Substitutions in an antibody Fv modelled against a TonB-like protein

Target, a TonB-like protein from Rhodospirillaceae: MDTNQQGTVLVRALVGTDGRPRDVRIWETSGFRLLDTAAEAAVRGWTFEPAYWNGRHTEAWVQVPVHFVLR

Starting Fv, numbered sequentially along each chain: VH: QVQLLESGGKLVKPGGSLRLSCAASGFTFSDYSMIWIRQAPGKGLEWISYIFGYTDDAIYADSLMGRFTISRDNAKNSLYLQMNSLRTEDTAVYYCARDSLRFGPGFLDLLFDNHWGQGTLVTVSS VL: DIVMTQSPLSLPVTPGEPASISCRSSQSLLSILGYNLLEWYLQKPGQSPQLLIYLASNRASGVPDRFSGSGSGTDFTLKISRVEAEDAGVYYCMQNLKYPDTFGGGTKVEIK

The predicted pose of the binder on its target:
């Protein structure tokens, strides 16, 4: 049956003013240990558009769903 | 050098409560998920619970029926297990362990640095 | 939960002889990332368990090369090519593919 939801990890990242994650945490597990660890590592290597407040970049937490789907 | 030291195991009566502690040193505690495992005398190993490095999110073995709560205090480098409504079958040595499966630099290399504490004995008896 | 079944339950071995322990899982341990999430542990008398093998076939740091792991999917084997007295203890397989982690029932290796 459909298993797409079994491969989703919710990750939260504290994105710095330079767009780089300062802290990366698993927020909701996929139920699979290796997918969780892969999602965390992937997000640590990403660059994000920094948050804006009053026209200035600021640090902010973002939530990132990471989907693992077999082809 | 990584060290994990469990404490708080003692004799308690059925229906009682007990809080176990695990003091961590030699690594950045908040970077790692932590695990409790137990072993009844003369029996095998049983996974109890898992807590992620930052969040309160935790996963429990179904057999505990909500009686145990894992928690952590990253400022104190400490892991806890609150055990309530204790039963004689909860008699066991309780181990804390660091979950050490991580992707290393390069993303494709898995790093493995397994550490278990020495254990603390909980005895539940009338 | 994934059920882990070990055999034999007890394995008396003469020093210097090979030993082989079987572990079977109720579900495939092959992750969608291509790794078999199966570990082997040894618990010597009076000690906490220590990791021998991770990812089905990789020896942990400091583990002698007489220990080897093999298998994929649902069937896994730990082999000791020449058993030494210090190898006595209870061996456990464990899956860490899906939460909760689950252990096999153990195999007691006794030196005759």
């Amino acid at each position: 049956m459909d298993t797409n939801q079994q491969g989703t990890v919710l990750v939260r990242a504290l994105v710095g003013t330079d767009g780089r994650p300062r802290d990366v945490r698993i927020w909701e597990t996929s139920g699979f240990r290796l997918l969780d660890t892969a999602a965390e590592a992937a997000v640590r290597g990403w660059t994000f558009e920094p948050a804006y407040w009053n026209g200035r970049h600021t640090e902010a937490w973002v939530q990132v769903p990471v989907h693992f789907v077999l082809r | 050098q990584v060290q994990l030291l469990e404490s708080g195991g003692k004799l308690v009566k059925p229906g009682g409560s007990l809080r176990l502690s695990c003091a961590a040193s030699g690594f950045t505690f908040s970077d790692y998920s932590m695990i409790w495992i137990r072993q009844a005398p003369g029996k095998g190993l049983e996974w109890i619970s898992y807590i992620f490095g930052y969040t309160d999110d935790a996963i429990y073995a179904d057999s505990l029926m909500g009686r145990f709560t894992i928690s952590r205090d990253n400022a104190k480098n400490s892991l806890y297990l609150q055990m309530n409504s204790l039963r004689t079958e909860d008699t066991a040595v309780y181990y804390c362990a660091r979950d050490s499966l991580r992707f290393g630099p390069g993303f494709l290399d898995l790093l493995f640095d397994n550490h278990w504490g020495q254990g603390t004995l909980v005895t539940v008896s009338s | 939960d994934i059920v882990m079944t070990q055999s034999p339950l007890s394995l008396p071995v003469t020093p210097g002889e090979p030993a082989s322990i079987s572990c079977r899982s109720s579900q495939s341990l092959l992750s969608i990332l291509g790794y078999n999430l199966l570990e082997w542990y040894l618990q010597k008398p009076g000690q906490s368990p220590q990791l021998l093998i991770y990812l089905a076939s990789n020896r942990a740091s400091g583990v002698p090369d007489r220990f080897s792991g093999s298998g994929s999917g649902t069937d896994f084997t730990l082999k000791i090519s020449r058993v030494e007295a210090e190898d006595a203890g209870v061996y456990y397989c464990m899956q860490n593919l899906k939460y909760p982690d689950t252990f096999g029932g153990g195999t007691k290796v006794e030196i005759k």

All structures and binding effects described here are inferred by computation, and none has been observed experimentally.

1. The first variant is heavy Leu101→Tyr / light Ser31→Tyr / light Lys98→Leu. Heavy Leu101 rests against target Leu34, which light Ser31 only grazes, and light Lys98 lies on target Phe32. The variant is predicted to bind worse than the starting design, which remains the incumbent. Its placement is too uncertain to interpret, though tyrosines may crowd Leu34.

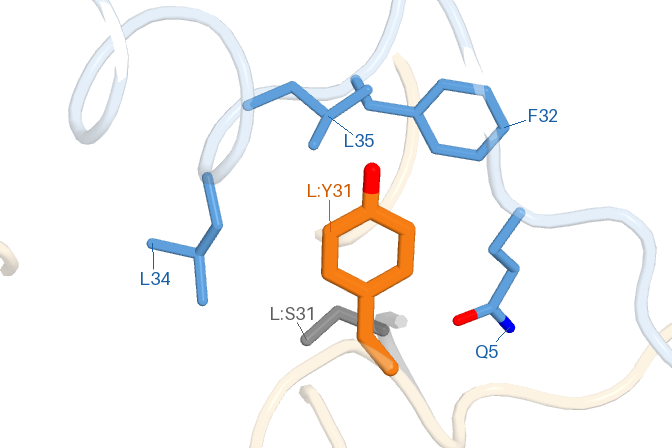
Light Ser31→Tyr near target Phe32 and Leu34, with the old side chain gray, the new one orange and target residues blue. The close-ups each come from a single predicted structure, whose polar contacts are dashed; the discussion ignores those that don't recur across predictions.

2. Light Leu97→Phe alters a CDR-L3 residue that packs against target Phe32 and forms a backbone hydrogen bond with target Arg33. This substitution is expected to enhance affinity and is carried forward. Phenylalanine keeps both interactions, so the gain probably comes from a broader, aromatic surface against Phe32.

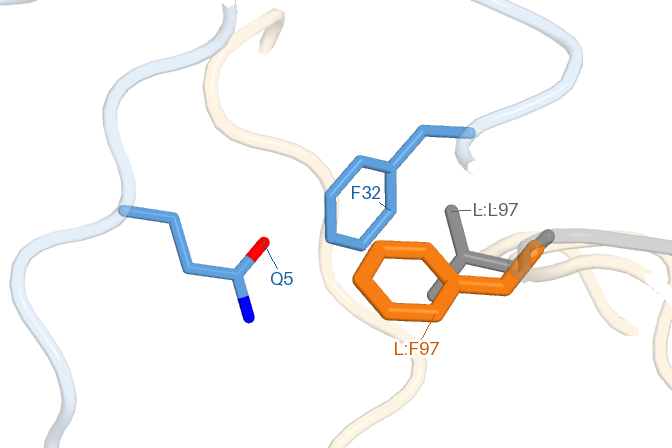
Light Leu97→Phe beside target Gln5 and Phe32.

3. Heavy Phe52→Asn replaces a CDR-H2 ring that rests on target Ile26. The variant underperforms in silico and is dropped. No dependable arrangement emerges, but a small polar amide is presumably a poor cover for isoleucine's hydrocarbon side chain.

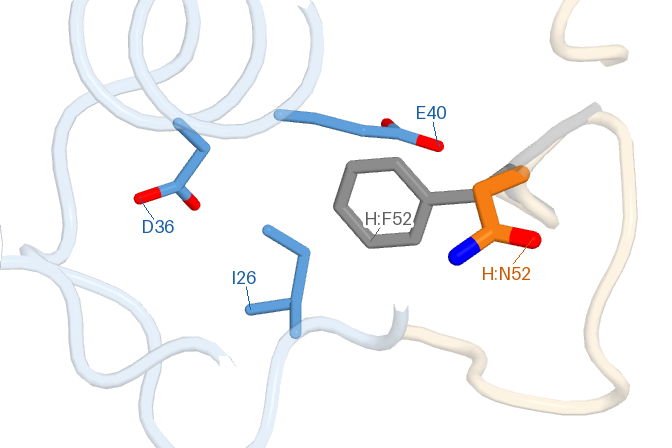
Heavy Phe52→Asn near target Ile26, Asp36 and Glu40, overlaid on the earlier pose.

4. Next comes heavy Tyr50→Trp / heavy Arg102→Thr / light Phe97→Leu. Heavy Tyr50 lies against target Arg33, heavy Arg102 brushes target Thr37, and light Phe97 holds target Phe32 and the Arg33 backbone. Predicted binding is worse, so the incumbent stands. The geometry is unresolved; undoing variant 2 plausibly contributes, but the heavy substitutions may matter too.

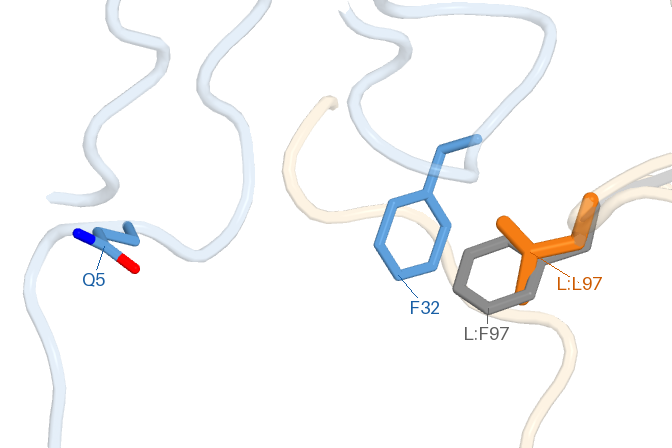
Light Phe97→Leu beside target Gln5 and Phe32.

5. In light Ser31→Thr / light Leu37→Val / light Lys98→Ile, every new side chain is β-branched. Ser31 skims target Leu34, Leu37 packs against it, and Lys98 meets target Phe32. A large reduction in affinity is expected, and the variant is set aside without a trustworthy model of its contacts. Valine may fall short of Leu34, or branching near the backbone may disturb the loops.

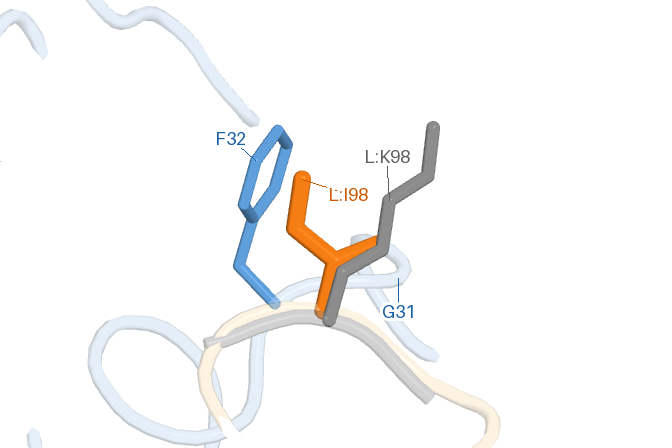
Light Lys98→Ile near target Gly31 and Phe32.

6. Consider heavy Leu101→Asn / light Ile32→Thr / light Asn96→Tyr. In the incumbent, heavy Leu101 and light Asn96 sit at the fringe of target Arg33, with Leu101 also near target Thr37. Light Ile32 nestles among target Gln5, Leu35, Phe68 and Leu70. The variant underperforms badly in silico and is discarded. Its docking is uncertain, but threonine would bring a hydroxyl into a largely hydrophobic patch.

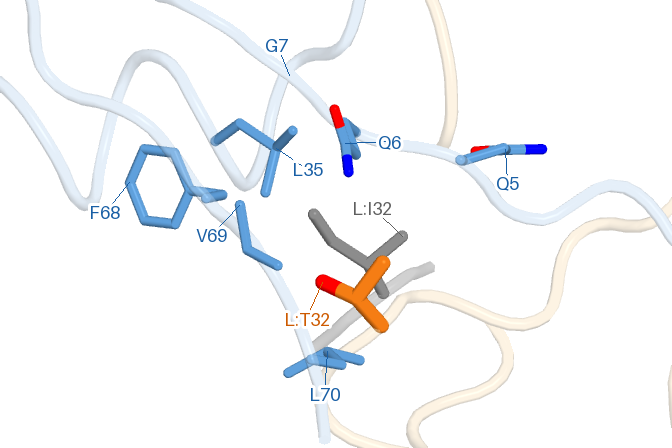
Light Ile32→Thr among target Leu35, Phe68 and Leu70, overlaid on the earlier pose.

7. Light Ser31→Pro / light Phe97→Tyr / light Tyr99→Phe changes the residue skimming target Leu34 and the CDR-L3 rings on target Phe32. Tyr99 also lies along target Gly31 and Arg33, hydrogen bonding to the Gly31 backbone and to target Asp36. This variant is predicted to bind far worse and is not kept. No reliable complex shows why, though phenylalanine lacks a hydroxyl for Asp36 and proline could distort CDR-L1.

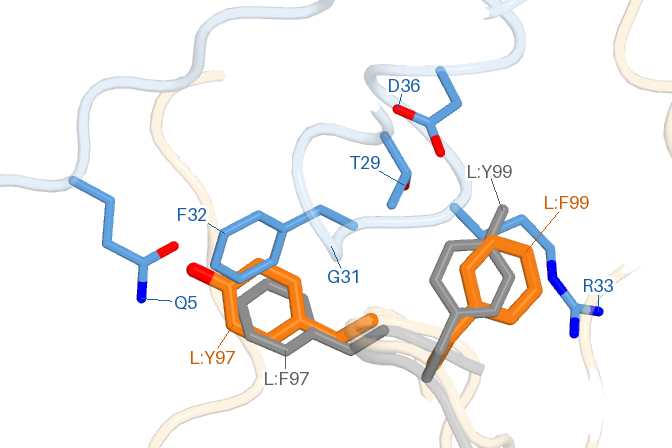
Light Tyr99→Phe / light Phe97→Tyr near target Phe32, Arg33 and Asp36, overlaid on the earlier pose.

8. Heavy Tyr50→Phe / heavy Phe103→Tyr / light Ile32→Leu / light Lys98→Val touches several sites. Heavy Tyr50 meets target Arg33, and heavy Phe103 spans target Leu34, Thr37, Ala38 and Ala41. Light Ile32 occupies the patch around target Phe68, while light Lys98 contacts target Phe32. Expected affinity falls sharply, and the incumbent stays. With the binding mode unsettled, the loss cannot be assigned to any one substitution.

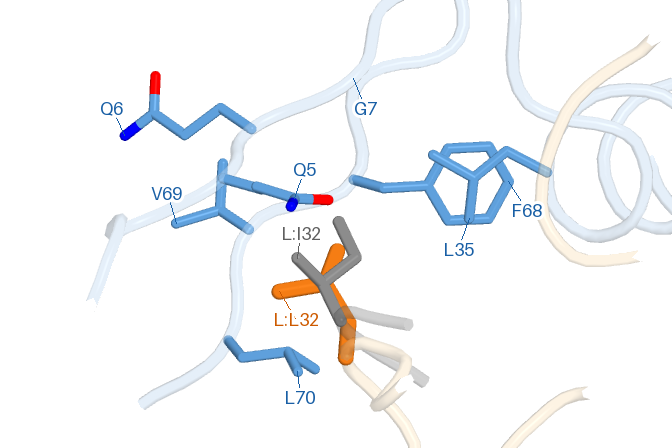
Light Ile32→Leu among target Leu35, Phe68 and Leu70, overlaid on the earlier pose.

9. Heavy Leu110→Tyr / light Ser31→Arg / light Leu33→Tyr enlarges the side chains around target Leu34. Heavy Leu110 and light Ser31 touch it lightly, while light Leu33 packs against it and target Leu35 and Phe68. In silico the variant greatly underperforms, and it is dropped. Overcrowding is a reasonable guess, although the model gives no firm placement.

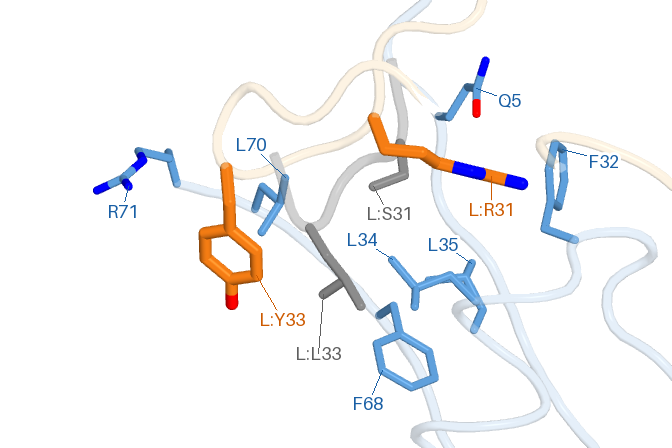
Light Leu33→Tyr / light Ser31→Arg near target Leu34, Leu35 and Phe68, overlaid on the earlier pose.

10. The next variant is heavy Tyr54→Arg / heavy Asp57→Leu / light Asn96→Ser. Heavy Tyr54 leans on target Glu40 and Arg44, while heavy Asp57 and light Asn96 just reach target Ile26 and Arg33, respectively. It is predicted to bind better and becomes the incumbent.

Heavy Arg54 forms a salt bridge with target Asp23 and lies along target Arg25, though it sits near the like charge of target Arg44. Heavy Leu57 covers Ile26, and light Ser96 remains peripheral. Light Ile32 and Phe97 gain interactions with target Gln5, while CDR-L1 gives up some hydrophobic packing, notably on target Leu35. Better matching of charge and hydrophobicity in CDR-H2 probably helps, but no substitution is isolated.

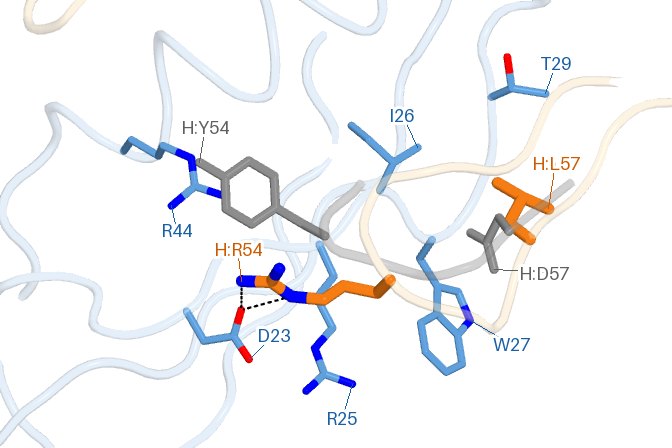
Heavy Tyr54→Arg / heavy Asp57→Leu near target Asp23, Arg25, Ile26 and Arg44, with the old binder overlaid on the new pose.

11. Now take heavy Leu101→Met / heavy Arg102→Leu / light Ser96→Gly / light Tyr99→Phe. Heavy Leu101 contacts target Leu34, heavy Arg102 and light Ser96 graze target Thr37 and Arg33, respectively, and light Tyr99 hydrogen bonds to target Asp36. The combination is expected to reduce affinity and is not adopted.

Heavy Met101 reaches target Arg33, Leu34 and Thr37, while heavy Leu102 makes no lasting contact. Light Phe99 keeps its packing but loses the Asp36 bond, and light Phe97 loses its backbone bond to Arg33. These polar losses may outweigh the added packing.

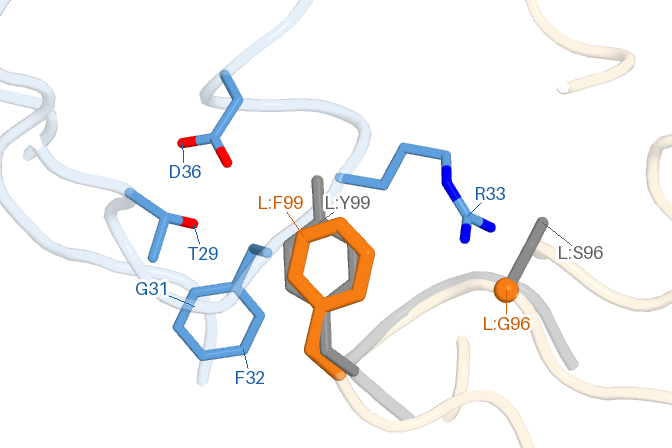
Light Tyr99→Phe / light Ser96→Gly near target Phe32, Arg33 and Asp36.

12. In heavy Thr55→Ser / heavy Leu101→Met / heavy Phe107→Leu / light Lys98→Gln, heavy Thr55 starts without a steady partner. Heavy Leu101 contacts target Leu34, heavy Phe107 covers target Ala38 and Ala41, and light Lys98 meets target Phe32. The variant outperforms the incumbent in silico and replaces it.

Heavy Ser55 brushes target Ile26, heavy Leu107 shifts to target Ala41 and Ala42, and light Gln98 stays on Phe32. Heavy Met101 again spans target Arg33, Leu34 and Thr37. Its flexible chain may suit this helical surface, but variant 11 shows that it does not guarantee a gain.

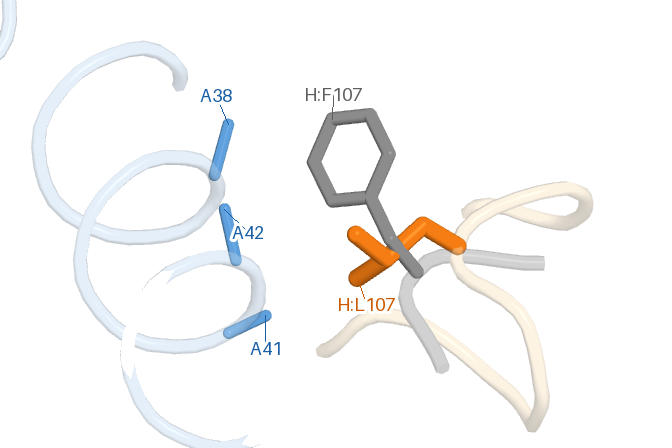
Heavy Phe107→Leu against target Ala38, Ala41 and Ala42.

13. Heavy Gly53→Ala / heavy Pro105→Gly / heavy Leu108→Glu changes loop residues with no persistent target contact. Better binding is predicted, and all are carried forward. The new residues also stay off the target, although heavy Phe52 now reaches target Thr29. Direct contacts explain little here; altered loop shape or flexibility is a possibility.

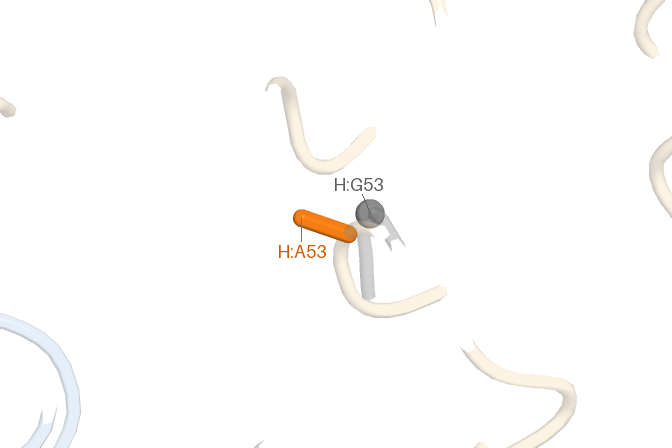
Heavy Gly53→Ala, with no target residue close enough to be drawn.

14. Heavy Ile59→Thr shortens a side chain resting on target Thr29. Predicted affinity is essentially unchanged, and the incumbent is retained. Threonine loses the contact, which suggests that it contributes little.

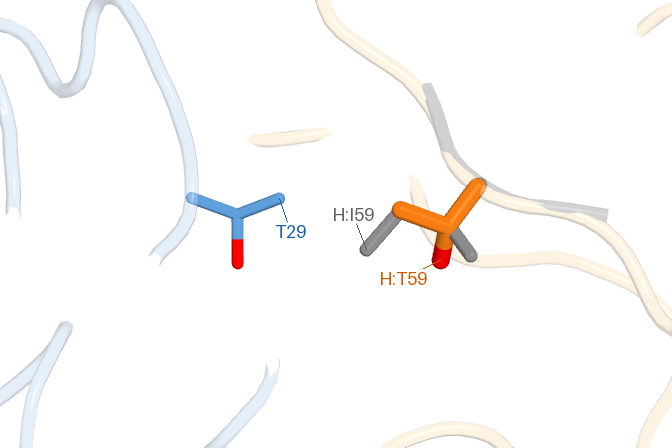
Heavy Ile59→Thr near target Thr29.

15. Light Ser31→Tyr is now made alone, at a serine lightly touching target Met1, Thr3, Gln5 and Leu34. It is expected to reduce affinity greatly and is not kept.

Tyrosine packs against target Gln5, Leu34 and Leu35, but its neighbours lose their hold. Light Leu30 loses a backbone hydrogen bond to Thr3, light Ile32 leaves target Val69, and light Leu33 leaves Leu34. The bulky ring probably displaces CDR-L1, so new contacts at one residue come at a cost to the whole loop.

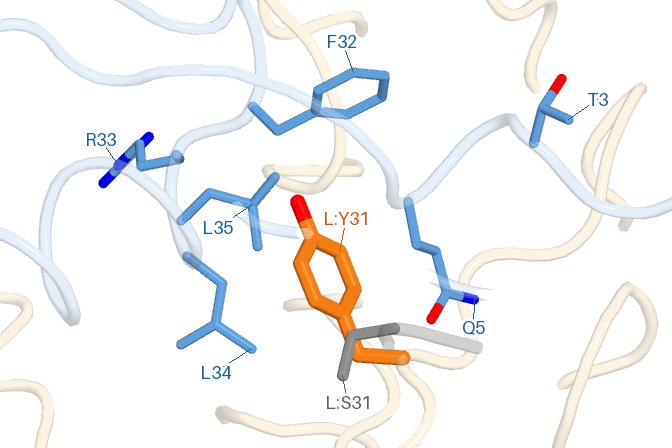
Light Ser31→Tyr among target Thr3, Gln5, Leu34 and Leu35.

16. Light Ile32→Leu swaps isomers at a residue that packs against target Gln5, Phe68, Val69 and Leu70 and has a backbone hydrogen bond to Gln5. The variant performs about equally in silico, so isoleucine stays. Leucine gives up Gln5 and Val69 but keeps Phe68 and Leu70, while heavy Arg54 no longer sits close to target Arg44. Covering the hydrophobic patch seems to matter more than the exact branching.

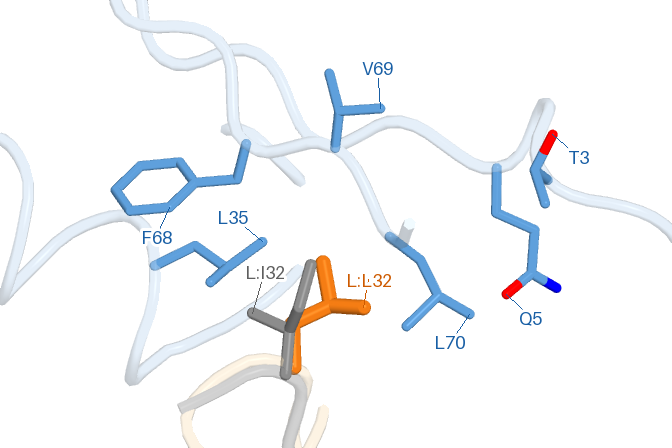
Light Ile32→Leu near target Gln5, Phe68, Val69 and Leu70.

The best design is variant 13, which also carries the substitutions of variants 2, 10 and 12. It is predicted to bind far better than the starting Fv, with moderate confidence in the modelled interface.

Final sequence: VH: QVQLLESGGKLVKPGGSLRLSCAASGFTFSDYSMIWIRQAPGKGLEWISYIFARSDLAIYADSLMGRFTISRDNAKNSLYLQMNSLRTEDTAVYYCARDSMRFGGGLEDLLFDNHWGQGTLVTVSS VL: DIVMTQSPLSLPVTPGEPASISCRSSQSLLSILGYNLLEWYLQKPGQSPQLLIYLASNRASGVPDRFSGSGSGTDFTLKISRVEAEDAGVYYCMQSFQYPDTFGGGTKVEIK

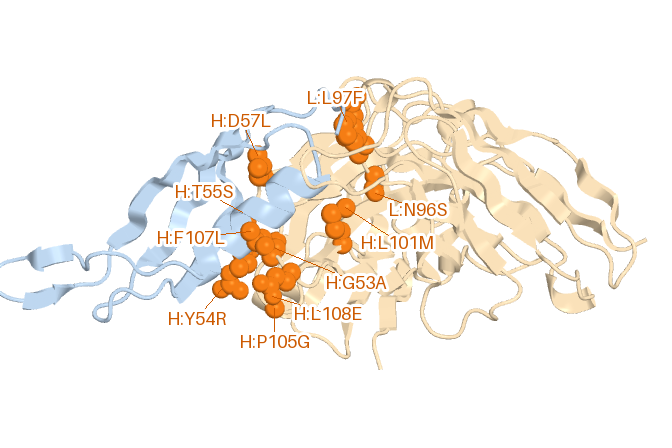
The final complex, with the target pale blue, the binder pale orange and side chains that differ from the start as orange spheres.

The predictions favor a binder centered on the target stretch from Gly31 to Ala41. Target Phe32 suits an aromatic partner at light 97, while light Tyr99 supplies hydrogen bonds to target Gly31 and Asp36. Heavy Asp99 and light Asp101 form salt bridges with target Arg33, although neither was varied. Target Leu34 and the adjoining helix face are covered by nonpolar groups, including heavy Met101, Phe103 and Leu107 and light Leu33 and Leu37.

On the flanks, the models favor heavy Phe52 over target Ile26 and either isoleucine or leucine at light 32 against target Phe68 and Leu70. Heavy Leu57 on Ile26 and heavy Arg54 opposite target Asp23 are supported only as part of a combination. The clearest things to avoid are bulk at light 31, where every replacement for serine appears in a variant predicted to bind worse, and a small polar residue at heavy 52. Removing the hydroxyl of light Tyr99 also looks unfavorable, though it was never tried alone.